The target is the bacterial ribonuclease P protein component.

Target sequence: MPSSASTAGGSRRGRLSRSGDFERVYRHGRSRANRHLVLYVFPRPGEQADGPPRLGLSVPRRVGGAVERNRVKRLLREAFWAASERLRDGQDFVIVARPEAAALAERDGLAGIRGALEQLMVSGVVGESSRAGGESDAA

Starting binder sequence: EELEISEEVLQSFLDNSPFRHAFVQRAGDLIRLNLFYYPEEESGSYEAALKEIDEIDPSEIPGVVEAEGDEDDDGNLRLMLYFESVEALLAN

The predicted pose of the binder on its target:
């Protein structure tokens, strides 16, 4: 892991796969978006707050076939975990790709996806309190 | 924001479909109905849910102006149906 993130007896890279947890993030999470991506964050309550960060990725079917969608998912996963110093325990994250992310991935690869994701993560949505209530840097 | 929609209306969208969970929320100027399939809770229906997403035609669903489906790494699926208003959704 790039920083000191890998210290527990399990992985610091959780996967968001349970039916209720995925829906809970969509229903109750805070979000930020740009042209290519939507990033949701949901701080888990109570006893769940002690577990590692967990990531779910979702890619629209109209992005393309399985190969194209899996490539976008792989790039998103790599970009997300590269920003590990901004991640705290007890948070669930979902990244939803917009169709424009496929074109970005084709054009600029990992660097493009990473830049788009970093725009959403630098503004304090993850690992820090929201400035000005969350959805816009200008606000 | 999630909207309170009667269980009967939500169930009518779930009937005759492979999806088993639903909620409604505002999405900008539109109303989004979210329909979910979770393979860890449902066996045997993944291909049906995927086919529904891939073949959806919003013009065949009363009041729907846009539809989109998502899939994640673990096969969790979401179908989103967008309505112009709550009234359009309730007309189903």

All structures and binding effects described here are computed predictions, not measurements.

## Variant 1: Two loop glutamates

Do the binder mutations Glu2Tyr and Glu40Thr enhance binding? No, predicted binding is diminished. Originally, binder Glu2 forms a salt bridge with target Arg27, and binder Glu40 hydrogen-bonds to the backbone of target Ser19. The variant cannot be placed reliably, and neither mutation can be blamed alone. The starting binder remains the parent sequence, the best design so far.

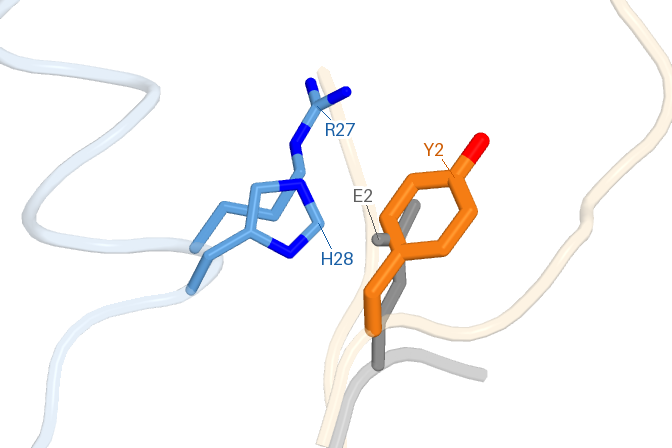
Glu2Tyr is shown near target Arg27 and His28, with the old side chain gray, the new one orange and target residues blue. These views use one predicted model apiece and draw its polar contacts as dashes; the text follows the consensus of the predictions, so the two can differ.

## Variant 2: Strand 3 and its loop

Would you expect Asp70Glu with Asp74Leu to destabilise the complex? No, it is likely much more stable. Binder residue 70 keeps its hydrogen bond to target Ser58. Binder residue 74 trades a salt bridge with target Arg15 for broader packing, adding target Arg18 and Phe22 to Ser17. Binder Asp73 and Asn76 gain hydrogen bonds to target Leu57 and Ser19, respectively. Leucine against an aromatic ring plausibly helps, though its effect is not isolated. Both mutations enter the parent sequence.

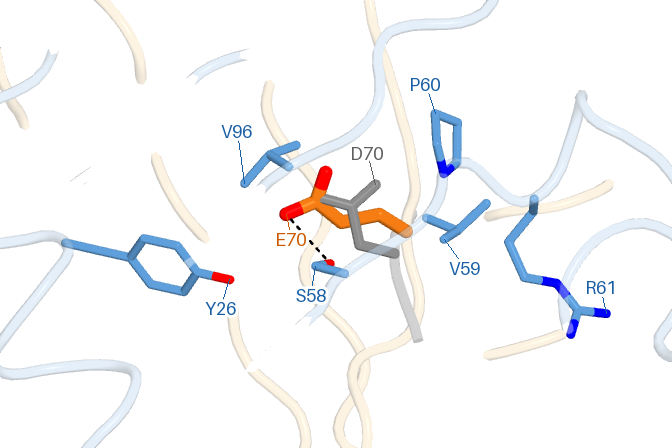
Asp70Glu is shown with target Tyr26, Ser58, Val59 and Pro60.

## Variant 3: Positions 71 and 74

How should Glu71Ile with Leu74Asp compare with the parent sequence? Binding is likely severely impaired, and no dependable bound structure emerges. In the parent sequence, binder Glu71 pairs its backbone with target Val59 and forms salt bridges with target Arg61 and Arg69. Isoleucine cannot make those bridges, and restoring binder Asp74 probably sacrifices the leucine's packing.

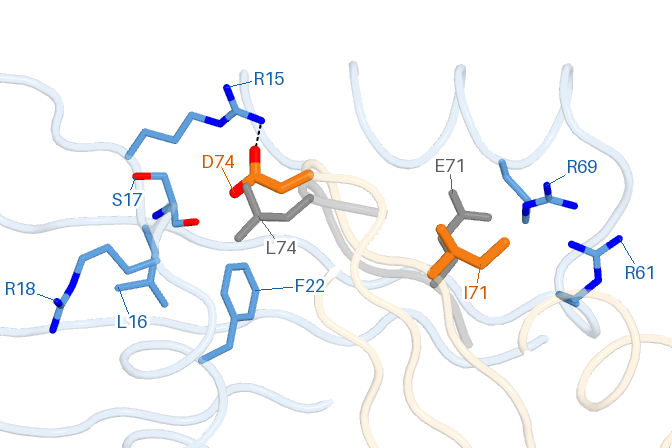
Glu71Ile and Leu74Asp are shown with target Arg15, Phe22, Arg61 and Arg69.

## Variant 4: A shorter loop acid

If we introduce Glu42Asp, should the binder improve? Yes, improvement is expected. Neither side chain touches the target consistently, so the contacts do not explain the gain. Asp42 joins the parent sequence.

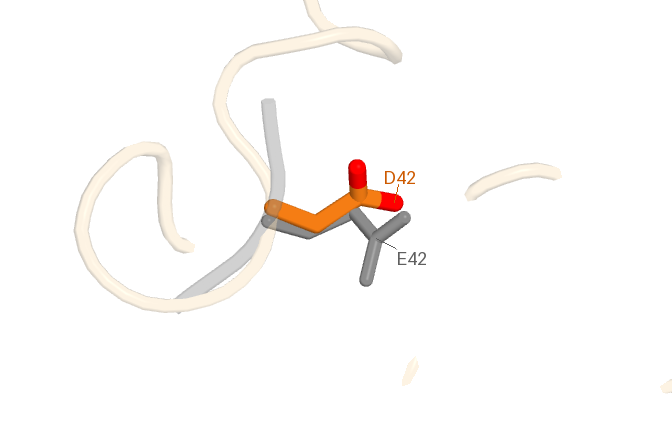
Glu42Asp is shown with no target residue nearby.

## Variant 5: A charge reversal

Does Glu2Lys improve recognition of the target? No, predicted recognition is about the same. The salt bridge to target Arg27 disappears, suggesting that it is dispensable or offset by new contacts, such as a hydrogen bond from binder Arg32 to target Tyr40. The parent sequence keeps Glu2.

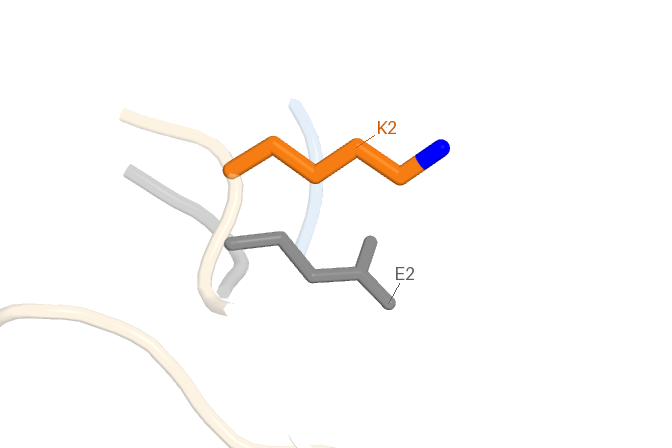
Glu2Lys is shown with the old binder overlaid on the new pose and no target residue nearby.

## Variant 6: A strand 2 arginine

Is binding enhanced by Arg32Leu? No, it is predicted to be essentially unaltered. The arginine only grazes target Tyr40 and the leucine finds no lasting partner, so little seems to be at stake. The mutation is not kept.

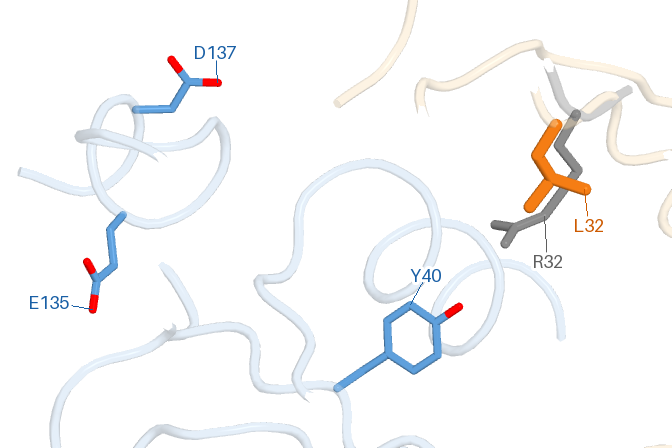
Arg32Leu is shown with target Tyr40, Glu135 and Asp137.

## Variant 7: Positions 23 and 73

Would you expect Phe23Lys with Asp73Ala to destabilise the complex? Yes, it is likely greatly destabilised, and the binder's placement becomes uncertain. In the parent sequence, Phe23 on strand 1 rests against target Glu23, Tyr26 and Arg27. Binder Asp73 hydrogen-bonds to target Leu57 and pairs with target Arg77. Lysine lacks the flat ring and alanine lacks the charge, so either loss could matter.

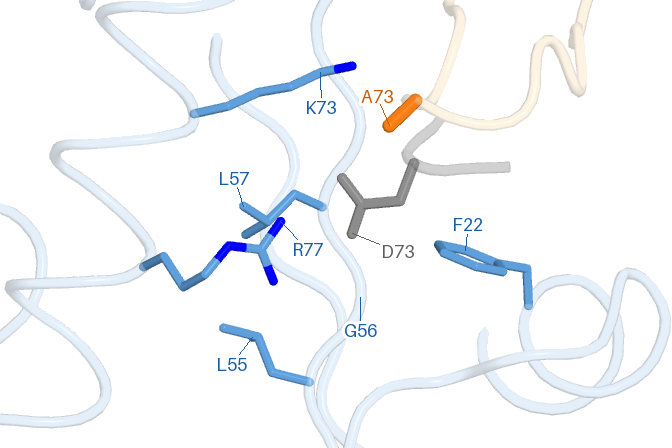
Asp73Ala, overlaid on the parent sequence's pose, is shown with target Phe22, Leu57, Lys73 and Arg77.

## Variant 8: Positions 36 and 71

What outcome is expected for Phe36Asn with Glu71Arg? Binding is likely far poorer than with the parent sequence, and no convincing docked arrangement is found. Asparagine removes the strand 2 ring that lies against target Glu23 and Tyr26. Arginine puts a positive charge where binder Glu71 pairs with target Arg61. Lost packing and repulsion may both contribute.

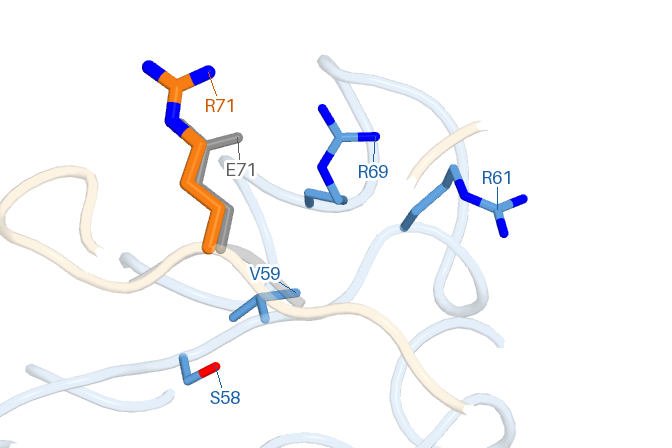
Glu71Arg is shown with target Ser58, Val59, Arg61 and Arg69.

## Variant 9: A helix 2 alanine

Should we expect Ala48Glu to improve the binder? No, expect no meaningful change. Neither residue engages the target, so the added charge apparently finds no partner there. The parent sequence stands.

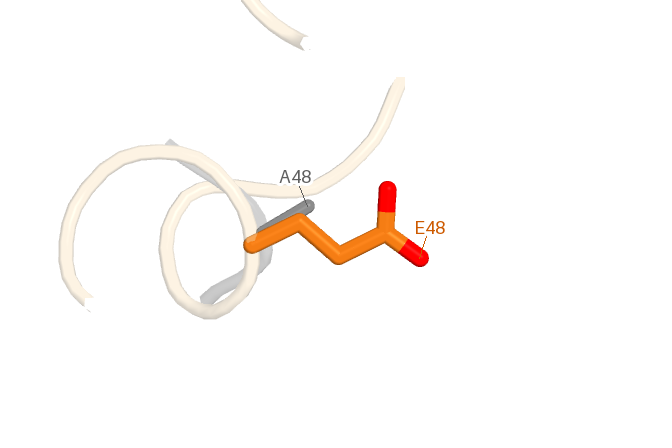
Ala48Glu is shown with no target residue in range.

## Variant 10: Positions 53 and 72

Do Ile53Leu and Asp72His improve recognition? No, predicted recognition worsens sharply. Binder residue 53, in helix 2, still leans on target Arg61. On strand 3, binder residue 72 keeps target Phe22 but shifts from target Ser58 to Gly56 and Leu57. Binder Leu74 loses target Arg18 and Phe22, and binder Glu71 loses its backbone bond to target Ser58. The bulkier histidine may displace its neighbours, although it is not tested alone.

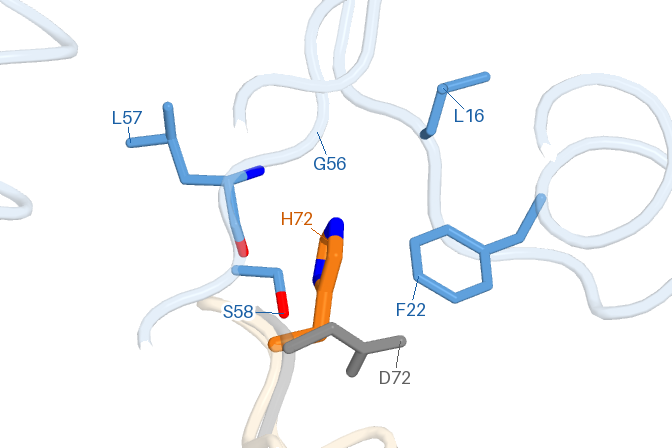
Asp72His is shown with target Phe22, Gly56, Leu57 and Ser58.

## Variant 11: Strands 3 and 4

Is binding enhanced by Glu70Asp with Arg78Tyr? No, predicted binding is greatly diminished. The two positions keep their respective target partners, Ser58 and Tyr26. However, binder Gly69 loses its backbone bond to target Arg61, binder Glu68 its salt bridge to target Arg62, and binder Phe23 its contact with target Tyr26. New contacts with target Glu23 and Arg27 apparently do not make up for the looser strand pairing.

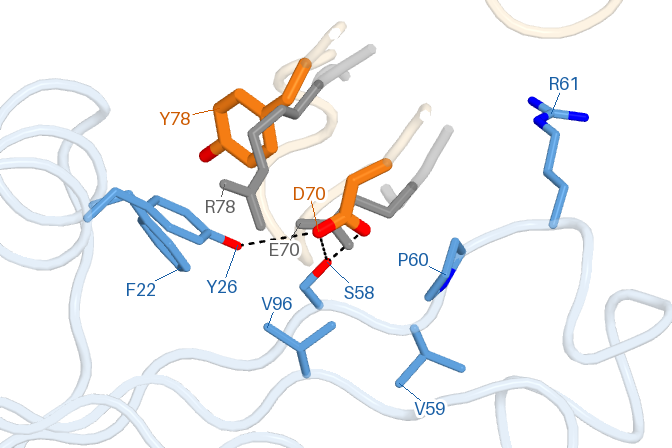
Glu70Asp and Arg78Tyr are shown with target Phe22, Tyr26, Ser58 and Arg61.

## Variant 12: A strand 3 alanine

Would you expect Ala67Val to destabilise the complex? No, stability likely stays the same. Although it lies on the strand that pairs with the target, this position makes no persistent contact with either side chain. The parent sequence keeps alanine.

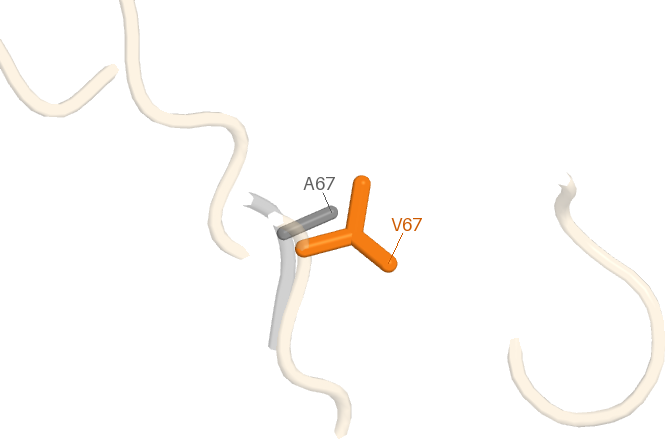
Ala67Val is shown with no target residue close by.

## Variant 13: Positions 70 and 78

How should Glu70Val with Arg78Gly fare against the parent sequence? Binding is likely impaired. Valine touches target Val59 but cannot supply the side-chain hydrogen bond to target Ser58, which also loses its bond to binder Glu71. Glycine gives up the packing against target Tyr26. These losses seem to outweigh new contacts with target Tyr40, Pro60 and Pro99.

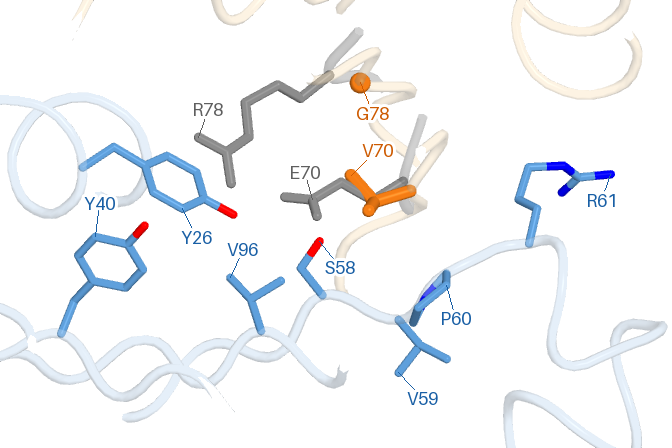
Glu70Val and Arg78Gly are shown with target Tyr26, Tyr40, Ser58 and Val59.

## Variant 14: A loop serine

If we introduce Ser17Thr, should the binder improve? No, little change is expected. Both residues stay clear of steady contact with the target, so the extra methyl group presumably adds nothing there. The mutation is set aside.

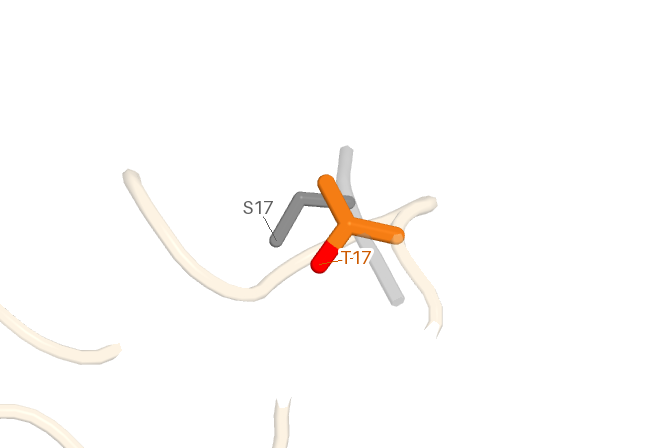
Ser17Thr is shown with no target residue nearby.

## Variant 15: The amino terminus

Does Glu1His improve recognition? No, modelled recognition is essentially unaffected. The glutamate has no regular target partner, and the histidine merely brushes target Glu128. The parent sequence is unchanged.

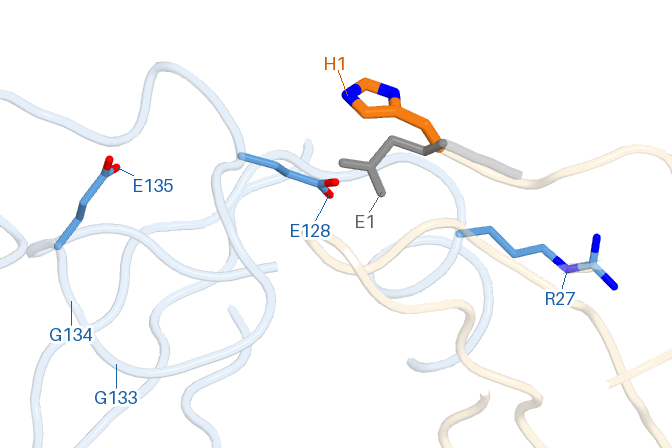
Glu1His is shown with target Arg27, Glu128 and Glu135.

## Variant 16: Two aromatic residues

Is binding enhanced by Phe36Ile with Tyr82Arg? No, predicted binding is about level. Binder Ile36 still touches target Glu23, but both it and binder Phe23 lose target Tyr26. On strand 4, binder Arg82 hydrogen-bonds to the backbone of target Ala139, whereas the tyrosine has no lasting contact. A smaller hydrophobic residue may suffice at position 36, or the new bond may compensate. Neither mutation is kept.

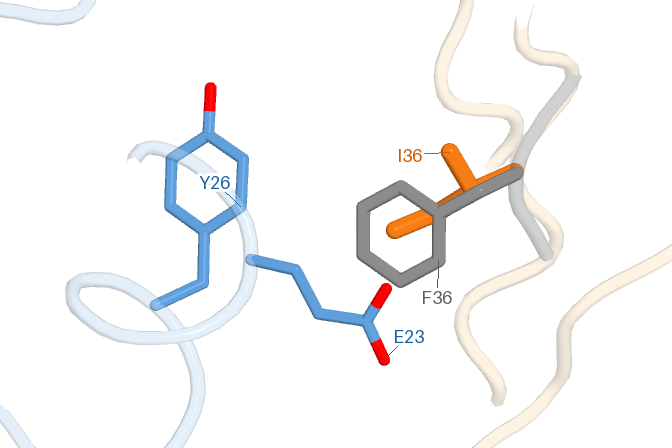
Phe36Ile is shown with target Glu23 and Tyr26.

## Variant 17: Two strand 3 acids

Would you expect Glu70Ile with Asp72His to destabilise the complex? Yes, it is likely far less stable. Binder Ile70 replaces the hydrogen bond to target Ser58 with packing against target Ser58 and Pro60. Binder His72 keeps target Phe22 and Ser58 and hydrogen-bonds to target Tyr26, which loses its contacts with binder Phe23 and Gln25. Binder Leu50 also leaves target Arg61. As in variant 10, histidine may disturb nearby contacts, though removing two acids could also hurt on this basic target.

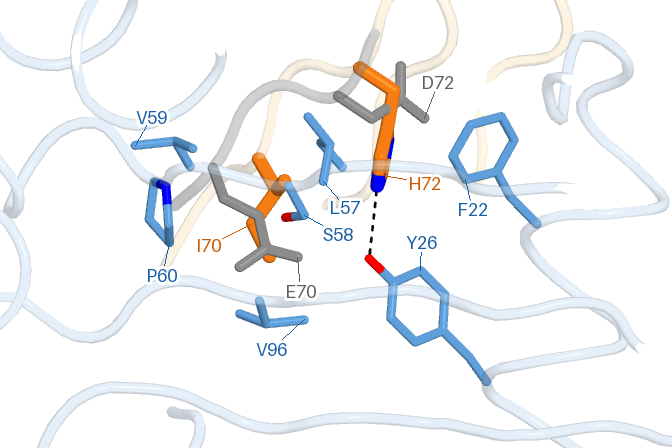
Asp72His and Glu70Ile are shown with target Phe22, Tyr26, Ser58 and Pro60.

## What the target favours

The best design is variant 4, which carries Asp70Glu, Asp74Leu and Glu42Asp and is predicted to bind far better than the starting binder.

Final binder sequence: EELEISEEVLQSFLDNSPFRHAFVQRAGDLIRLNLFYYPEEDSGSYEAALKEIDEIDPSEIPGVVEAEGEEDDLGNLRLMLYFESVEALLAN

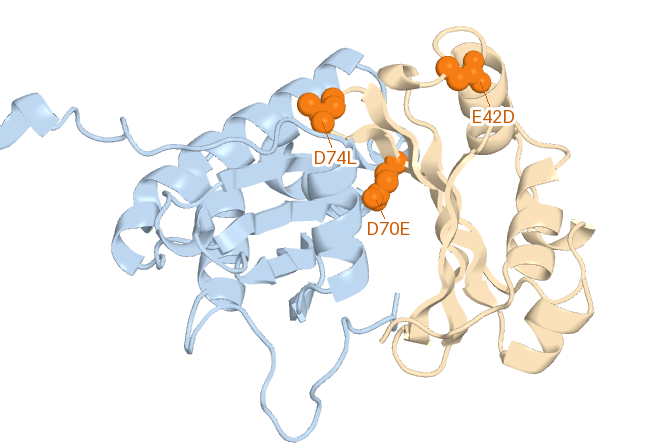
The final complex is shown with the target pale blue, the binder pale orange and the mutated side chains as orange spheres.

The predictions favour a binder whose Gly69, Glu71 and Asp73 pair backbone to backbone with target Arg61, Val59 and Leu57. Acidic side chains suit the surrounding arginines: binder Asp54 and Glu71 meet target Arg61, binder Glu68 meets target Arg62, and binder Asp73 meets target Arg77. The favoured binder also has glutamate at 70 to hydrogen-bond with target Ser58, a compact aspartate at 72 and, for reasons unexplained, aspartate at 42.

Packing completes the modelled interface, with binder Leu74 against target Phe22, binder Leu50 and Ile53 against target Arg61, and binder Phe23, Phe36 and Arg78 around target Tyr26. Isoleucine appears tolerable at 36, at least alongside Tyr82Arg.

The predictions disfavour removing the binder's acids at 70 to 73, placing polar residues at 23, 36 or 74, or replacing Arg78, although all of this evidence comes from paired mutations. The single mutations tried at binder positions 1, 2, 17, 32, 48 and 67 offer no predicted gain.